# Editing an antibody Fv against an ArsR family regulator

The target is an ArsR family transcriptional regulator from Pseudomonadota.

Target sequence: MTYSESVAADRRLLILRALRESHEYTAAARLLRVFLGSFGRPVSADLVESELAWLAEQGLVTIRAGGETIATLTPRGADAANGLTRVPGVRRPEPGE

Starting Fv, with VH and VL each numbered sequentially: VH: QVQLQESGPGLVKPSETLSLTCTVSGFSVKNAFWHWVRQAPGKGLEWLGVILNGRRTQYNTPFTSRLTISVDTSKNQFSLKLSSVTAADTAVYYCAREEDESLQHWGQGTLVTVSS VL: EIVLTQSPDFQSVTPKEKVTITCRASQSVGKHLHWYQQKPDQSPKLLIKHASTLESGIPSRFSGSGSGTDFTLTINSLEAEDAATYYCQQLDDAPLTFGQGTKLEIK

Predicted complex (target, then binder):
């Protein structure tokens, strides 16, 4: 696993975790970016949009486009966030995550 | 705005340990990926290593036995220690913050000369 | 280790001309290639990230292109203040590496 792959895999897990803890499992991309920054992963808005598109392609989130991208966690996405399924490209949570 | 400032002795004797500190303002040192990069006089840029969120480190291969990068959260600083230095370690040392997998914020650099 | 090779090493250029600098990676880095400008006695400054994305505050005369192994930095109308050394950099895989640099001087 390359450096860029491991960093992306970690970021994707944090997005899924943020959604798991969000009201109705839903959050705007802007809020997900703020969350990533508060957990030490400062990224651009464009990168968050790219990660959400990738997660949606894997069936881990659904996306509602509009003036602002809104993401909702899927049941498979929740399983990945909890370590109940393995998704290549998403870091596996450690005990207690 | 995030600002980075390197500090430390400008002269280090051979075989001793080079020790530098990067003071971070405008952002918490524990909430990002922090790099050290150096540049020998008249030469190109050389990556030394990174500390991820104040915990995990990755070092460039030639430095794995001599380099330590660490964080002091109480002072909002991260540091570099390079042991057993020689004249080949004479360089300008930069600290930098990673954003979007690129080095977006850099300190101004500090020259360290290794000489008797 | 991914080696980045820049071309040319040095170029003396006339203001208002178009300048092209290339960077070739020893193996694919996808779009994980970034460009920096460094003026004498200054720290590097990010110009282009992810091969083609212009960093905020960088003049639009700068552009980048490429993916995989072949990348290009273009200055469409050179200004006197663009005299500097330019580096490509990858962070697709550790260790992080830079190209050897391309020095531009003004005629």
């Amino acid at each position: 696993m390359t450096y860029s792959e491991s960093v992306a895999a970690d970021r994707r897990l944090l997005i899924l975790r943020a959604l798991r803890e969000s009201h109705e499992y839903t959050a705007a991309a802007r809020l997900l970016r703020v969350f990533l920054g508060s957990f030490g992963r400062p990224v651009s808005a464009d990168l968050v949009e790219s990660e959400l598109a990738w997660l949606a392609e894997q069936g881990l989130v659904t996306i509602r486009a509009g003036g602002e991208t809104i993401a909702t966690l899927t049941p498979r996405g929740a399983d990945a966030a909890n370590g109940l399924t393995r998704v290549p490209g998403v870091r596996r949570p450690e005990p207690g995550e | 705005q995030v600002q980075l400032q390197e500090s430390g002795p400008g002269l280090v004797k051979p075989s001793e340990t080079l020790s530098l500190t990067c003071t971070v303002s405008g952002f918490s040192v524990k909430n990002a990926f922090w790099h050290w990069v150096r540049q020998a006089p008249g030469k190109g840029l050389e990556w030394l290593g990174v500390i991820l969120n104040g915990r995990r480190t990755q070092y460039n291969t030639p430095f794995t036995s001599r380099l330590t990068i660490s964080v002091d959260t109480s002072k909002n600083q991260f540091s570099l220690k390079l042991s057993s230095v020689t004249a080949a370690d004479t360089a300008v040392y930069y600290c930098a913050r990673e954003e979007d997998e690129s080095l977006q914020h850099w300190g101004q650099g500090t020259l360290v000369t290794v000489s008797s | 280790e991914i080696v980045l090779t820049q071309s040319p090493d040095f170029q003396s250029v006339t203001p208002k001309e178009k300048v092209t600098i290339t960077c070739r990676a020893s193996q694919s880095v996808g779009k994980h290639l970034h460009w920096y400008q460094q003026k004498p006695d200054q720290s590097p400054k990010l110009l282009i990230k992810h091969a083609s994305t212009l960093e905020s505050g960088i003049p639009s005369r700068f552009s980048g292109s490429g993916s995989g192994t072949d990348f290009t930095l273009t200055i469409n109308s050179l200004e006197a203040e663009d005299a500097a050394t330019y580096y490509c950099q990858q962070l697709d895989d550790a260790p992080l590496t830079f190209g050897q640099g391309t020095k531009l001087e003004i005629k």

Every structure and change in binding described here is computed, not measured.

## VH Glu98Ile

Summary for Glu98Ile: a large predicted setback. In CDR-H3, Glu98 lies against target Tyr3 and hydrogen-bonds to it. Isoleucine cannot supply that bond, a plausible cause, although the mutant cannot be placed reliably on the target.

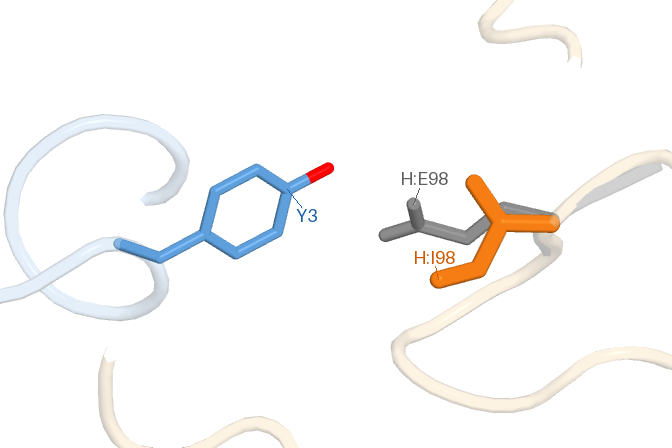
VH Glu98Ile overlaid on the incumbent's pose near Tyr3, with the old side chain gray, the new one orange and target residues blue. The close-ups each come from a single predicted structure, whose polar contacts are dashed; some don't hold up in repeat predictions, and the text doesn't count them.

## VH Asn53Pro

For this binder, Asn53Pro hinders predicted binding. This CDR-H2 asparagine only grazes target Phe39, Gly40 and Arg41. The mutant's placement is uncertain, but proline restricts the backbone and removes its amide hydrogen, so it may distort the loop.

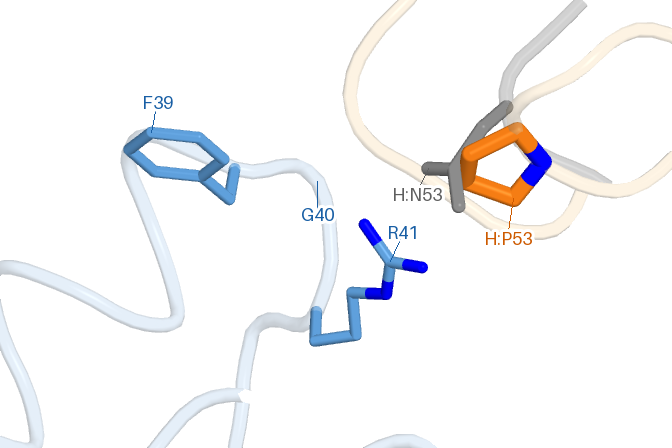
VH Asn53Pro overlaid near target Phe39, Gly40 and Arg41.

## VH Val50Leu

Basically, Val50Leu pushes predicted binding sharply downward. Val50 of CDR-H2 makes only glancing contact with target Tyr3, and no dependable complex emerges with leucine. The longer side chain may crowd its surroundings.

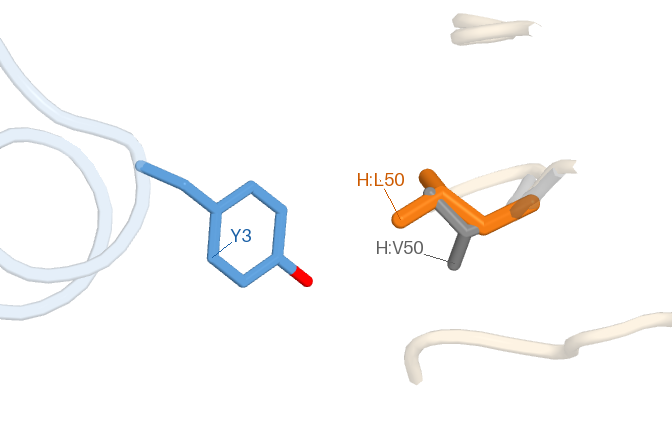
VH Val50Leu overlaid near target Tyr3.

## VH Phe27Tyr and Val50Tyr

Summary for this pair: a large computed setback. Phe27 of CDR-H1 brushes target Gly37, as Val50 does target Tyr3, and the mutant's contacts are unresolved. Crowding at VH position 50 would fit again, but the two effects cannot be separated.

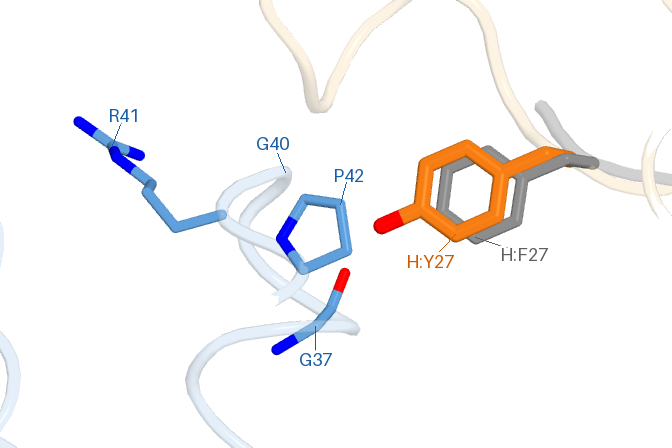
VH Phe27Tyr overlaid near target Gly37, Gly40, Arg41 and Pro42.

## VL Asp92Val

For this binder, Asp92Val is predicted to hinder binding severely. Asp92 of CDR-L3 hydrogen-bonds to target Ser4 through both backbone and side chain. Valine's side chain has no polar group, which may explain why the mutant finds no convincing fit.

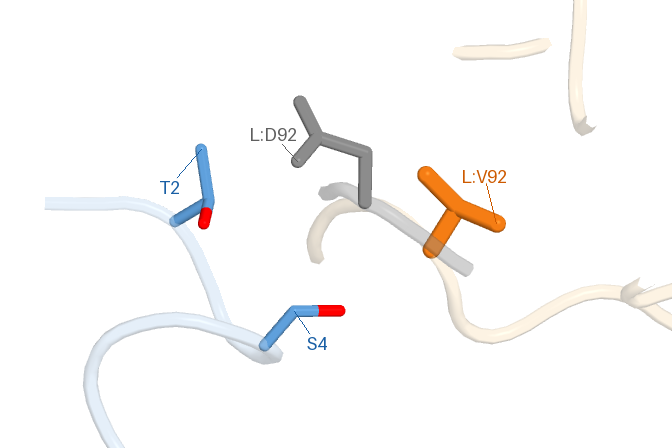
VL Asp92Val beside target Thr2 and Ser4.

## VH Asp100Leu

Basically, Asp100Leu drives modelled binding far downward. Asp100 of CDR-H3 rests on target Val43 and Ser44, hydrogen-bonding to the serine's backbone and side chain. The mutant's orientation is unclear, but leucine probably suits these polar partners poorly.

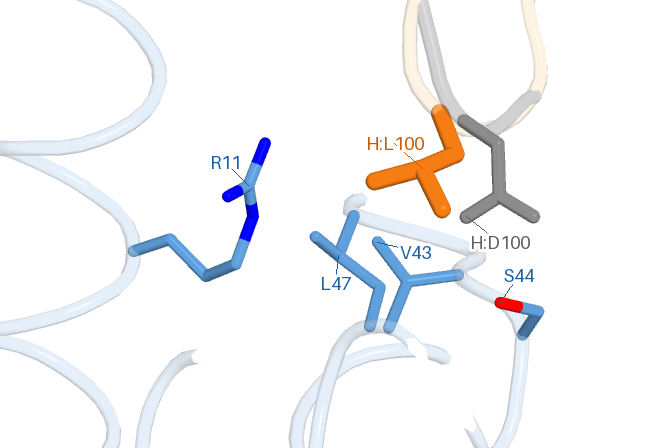
VH Asp100Leu overlaid near target Arg11, Val43, Ser44 and Leu47.

## VL Asp92Asn

Summary for Asp92Asn: a predicted setback, milder than with valine. No trustworthy complex shows whether the bonds to target Ser4 survive. Asparagine keeps aspartate's size and polarity, so the carboxylate itself appears to matter.

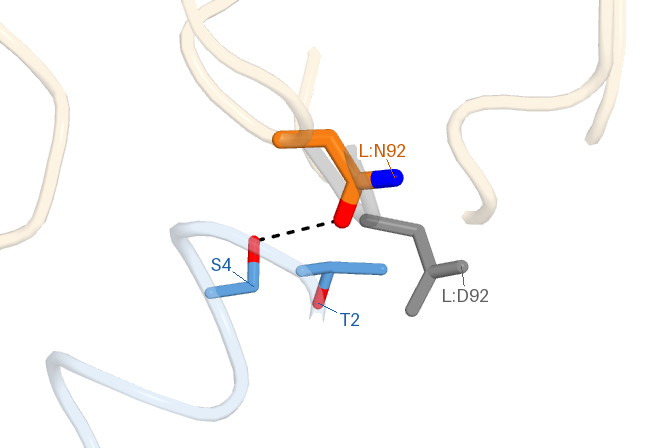
VL Asp92Asn beside target Thr2 and Ser4.

## VH Arg56Ala

For this binder, Arg56Ala greatly hinders computed binding. Arg56 of CDR-H2 just reaches target Glu94, and the mutant has no well-defined placement. Some charge attraction may be lost, but so faint a contact does not explain so large a drop.

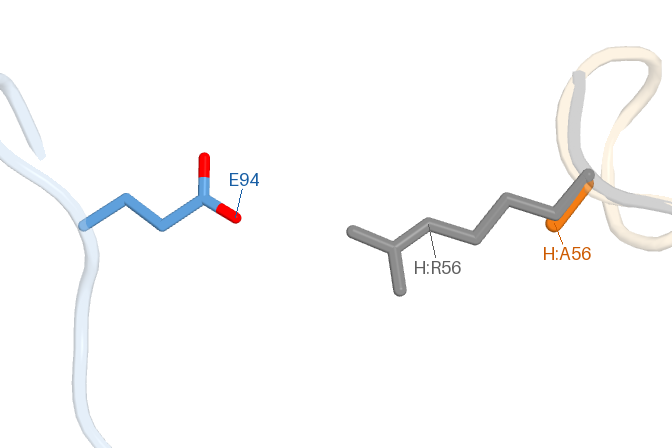
VH Arg56Ala overlaid near target Glu94.

## VH Glu98Met and VL Leu91Gly

Basically, this pair pushes predicted binding steeply downward. Both original residues press against target Tyr3, and the mutant cannot be positioned with confidence. Methionine lacks the hydrogen-bonding carboxylate, while glycine removes a CDR-L3 side chain; either could be responsible.

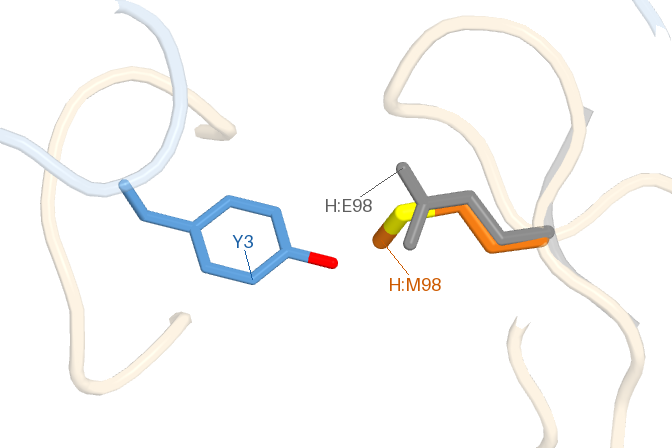
VH Glu98Met overlaid near target Tyr3.

## VH Glu99Asp

Summary for Glu99Asp: a predicted improvement, and this mutant replaces the starting design as the incumbent. The CDR-H3 residue sits against target Pro42 before and after, so the contacts offer no explanation. A side chain shorter by one methylene may simply fit more easily.

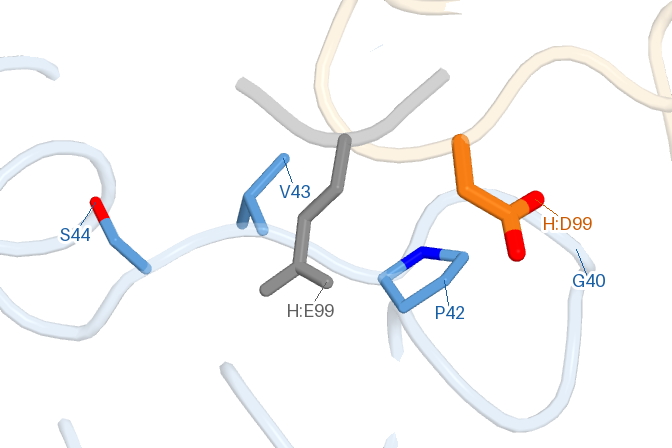
VH Glu99Asp beside target Gly40, Pro42, Val43 and Ser44.

## VH Asn31Asp and Arg56Ser

For this binder, the pair helps predicted binding, and both edits are carried forward. Position 31 of CDR-H1 trades contact with target Phe39 for a backbone hydrogen bond to target Arg41. In the incumbent, VH Arg56 lies near target Arg91; serine makes no lasting contact and may relieve that repulsion.

Elsewhere, VH Arg97 meets target Pro42 and VH Asp100 engages target Ser44, while VH Phe27 leaves target Ser38. Neither edit earns the credit alone, especially as replacing Arg56 with alanine fares so badly.

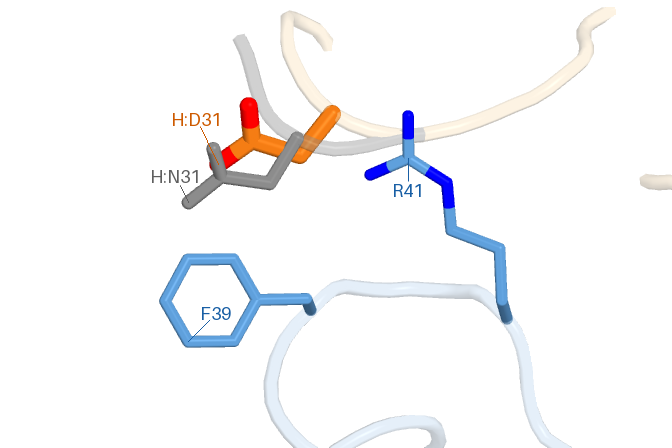
VH Asn31Asp beside target Phe39 and Arg41.

## VL Leu91Met

Basically, Leu91Met pushes modelled binding upward and joins the incumbent. Leucine leans on target Tyr3, whereas methionine only skims Tyr3 and Ser4. VH Phe27 gains target Ser38 and Phe39, and VH Asp31 gains Phe39, while CDR-H3 loses some packing against target Pro42, Ser44 and Leu47. The benefit may be indirect, with flexible methionine letting the Fv settle differently.

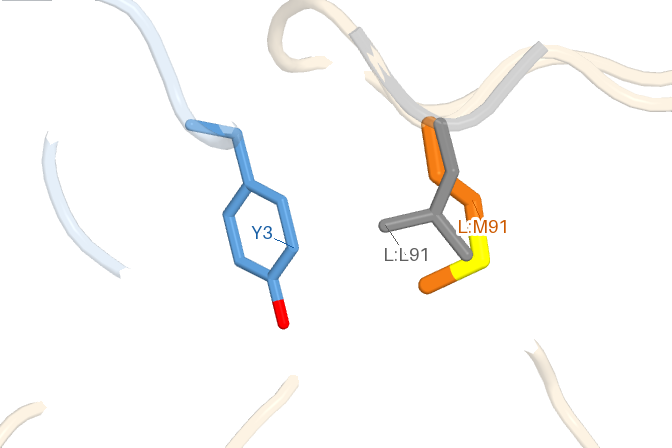
VL Leu91Met beside target Tyr3.

## VH Glu101Phe

Summary for Glu101Phe: a large predicted setback. This CDR-H3 position exchanges a salt bridge with target Arg11 for packing against target Tyr3, Ser4 and Val7. VH Asp100 loses its backbone bond to target Pro42, and CDR-H1 loses contacts with target Ser38 and Gly40. The rigid ring may displace neighbouring parts of the interface.

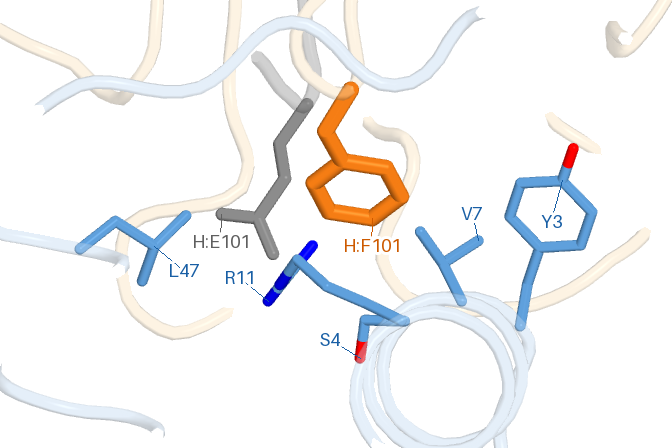
VH Glu101Phe among target Tyr3, Ser4, Val7, Arg11 and Leu47.

## VH Glu101Met

For this binder, Glu101Met is predicted to be roughly binding-neutral, so the incumbent stays. Methionine also forfeits the salt bridge, lying against target Ser4 and Val7, but the only other loss is between VH Ala32 and target Gly40. The bridge thus seems replaceable, and phenylalanine's penalty more likely reflects its shape.

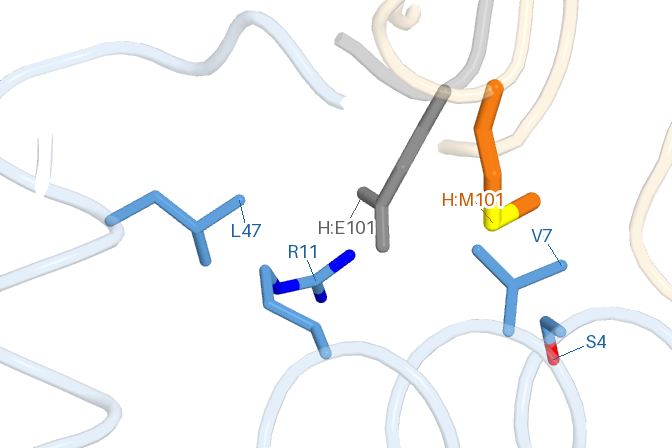
VH Glu101Met among target Ser4, Val7, Arg11 and Leu47.

## VL Asp93Ala

Basically, Asp93Ala pushes computed binding downward. Asp93 of CDR-L3 contacts target Thr2 and hydrogen-bonds to the backbone of target Tyr3. Alanine retains only a light touch on Tyr3, probably loosening the hold on this end of the target.

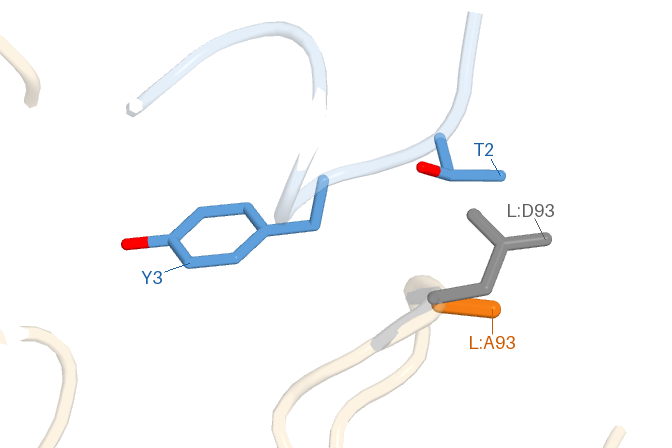
VL Asp93Ala beside target Thr2 and Tyr3.

## VH Asp99Gly

Summary for Asp99Gly: a roughly neutral change in predicted binding, and aspartate stays. Glycine largely gives up target Pro42, but VH Arg97, Asp100 and Glu101 gain packing against target Pro42, Ser44 and Leu47, respectively. These gains may offset the loss.

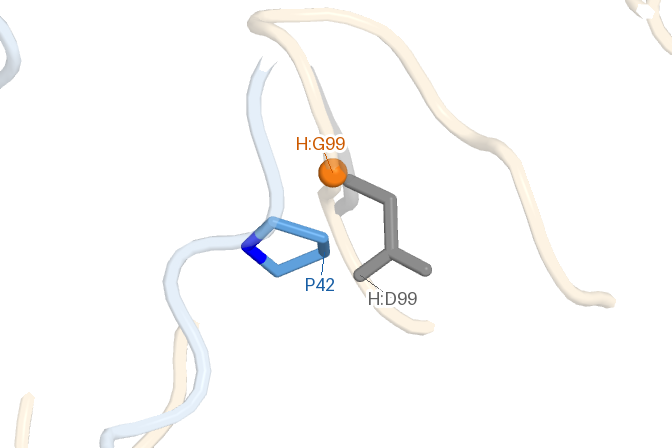
VH Asp99Gly beside target Pro42.

## VH Asp31Ser and Phe33Gly

For this binder, the pair strongly hinders modelled binding. In CDR-H1, Asp31 rests on target Phe39, which serine merely brushes, along with Gly40 and Arg41. Phe33 covers target Val7 and Asp10, whereas glycine holds no stable contact. VH Phe27 also leaves target Ser38. Losing the aromatic ring is a plausible cause, but neither edit is tested alone.

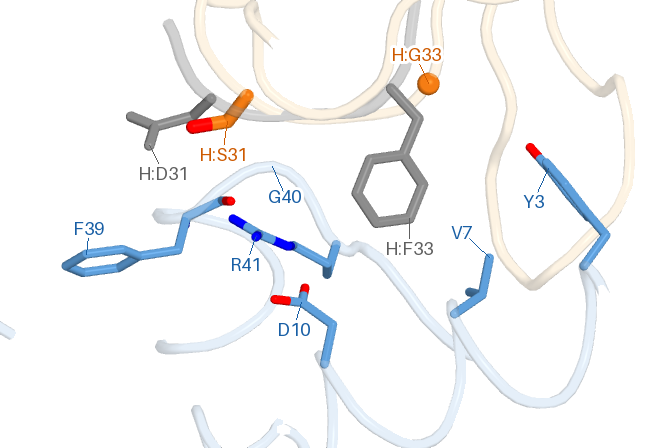
VH Asp31Ser and Phe33Gly among target Tyr3, Val7, Asp10, Phe39, Gly40 and Arg41.

## VH Leu52Asp

Basically, Leu52Asp pushes predicted binding downward. This CDR-H2 position abandons target Tyr3 for a salt bridge with target Arg41. CDR-H3 gains contacts with target Ser44 and Leu47, but CDR-H1 loses packing along target Ser38 to Gly40. The gains apparently do not repay the lost packing and the cost of stripping water from a charge.

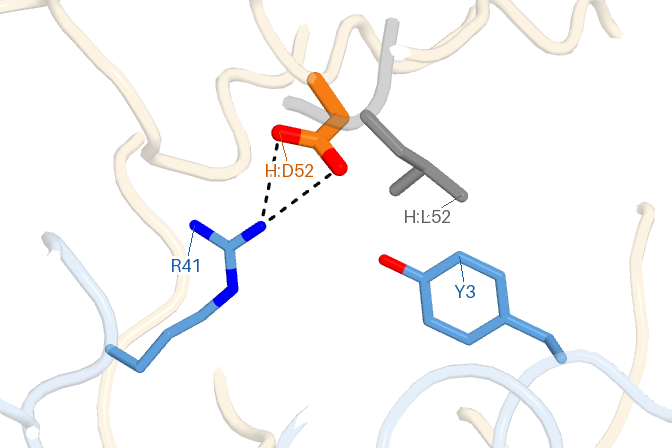
VH Leu52Asp beside target Tyr3 and Arg41.

## The final design and what the target wants

The best design carries VH Asn31Asp, Arg56Ser and Glu99Asp with VL Leu91Met. It is predicted to bind far better than the start, with a confidently modelled interface.

Final sequence: VH: QVQLQESGPGLVKPSETLSLTCTVSGFSVKDAFWHWVRQAPGKGLEWLGVILNGRSTQYNTPFTSRLTISVDTSKNQFSLKLSSVTAADTAVYYCAREDDESLQHWGQGTLVTVSS VL: EIVLTQSPDFQSVTPKEKVTITCRASQSVGKHLHWYQQKPDQSPKLLIKHASTLESGIPSRFSGSGSGTDFTLTINSLEAEDAATYYCQQMDDAPLTFGQGTKLEIK

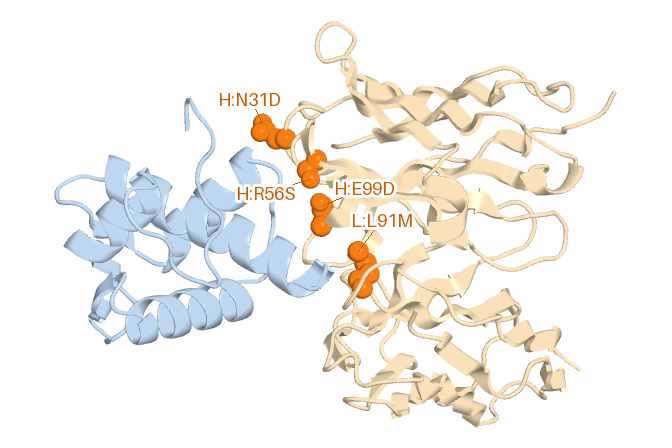
The final complex, with the target pale blue, the binder pale orange and side chains that differ from the start as orange spheres.

The predictions favor surrounding target Tyr3 with hydrogen-bonding partners, VH His35 and Glu98, and nonpolar side chains, VH Leu52 and VL Leu96. They favor aspartates at VL 92 and 93 for target Thr2 to Ser4, and at VH 100 for target Pro42 to Ser44. In the final model, aromatic VH Phe33 covers target Val7 and Asp10, and VH Phe27 covers target Ser38 to Gly40. VH Asn53 hydrogen-bonds to target Asp10 and Arg41, while VH Arg55 pairs with target Glu94.

Around these contacts, the predictions prefer methionine at VL 91 and VH Asp31 together with Ser56. They accept aspartate or glycine at VH 99, and glutamate or methionine at VH 101. They disfavor extra bulk at VH 50, proline at VH 53, alanine at VH 56, phenylalanine at VH 101, nonpolar replacements for the hydrogen-bonding acids, and trading the packing of VH Leu52 for a salt bridge.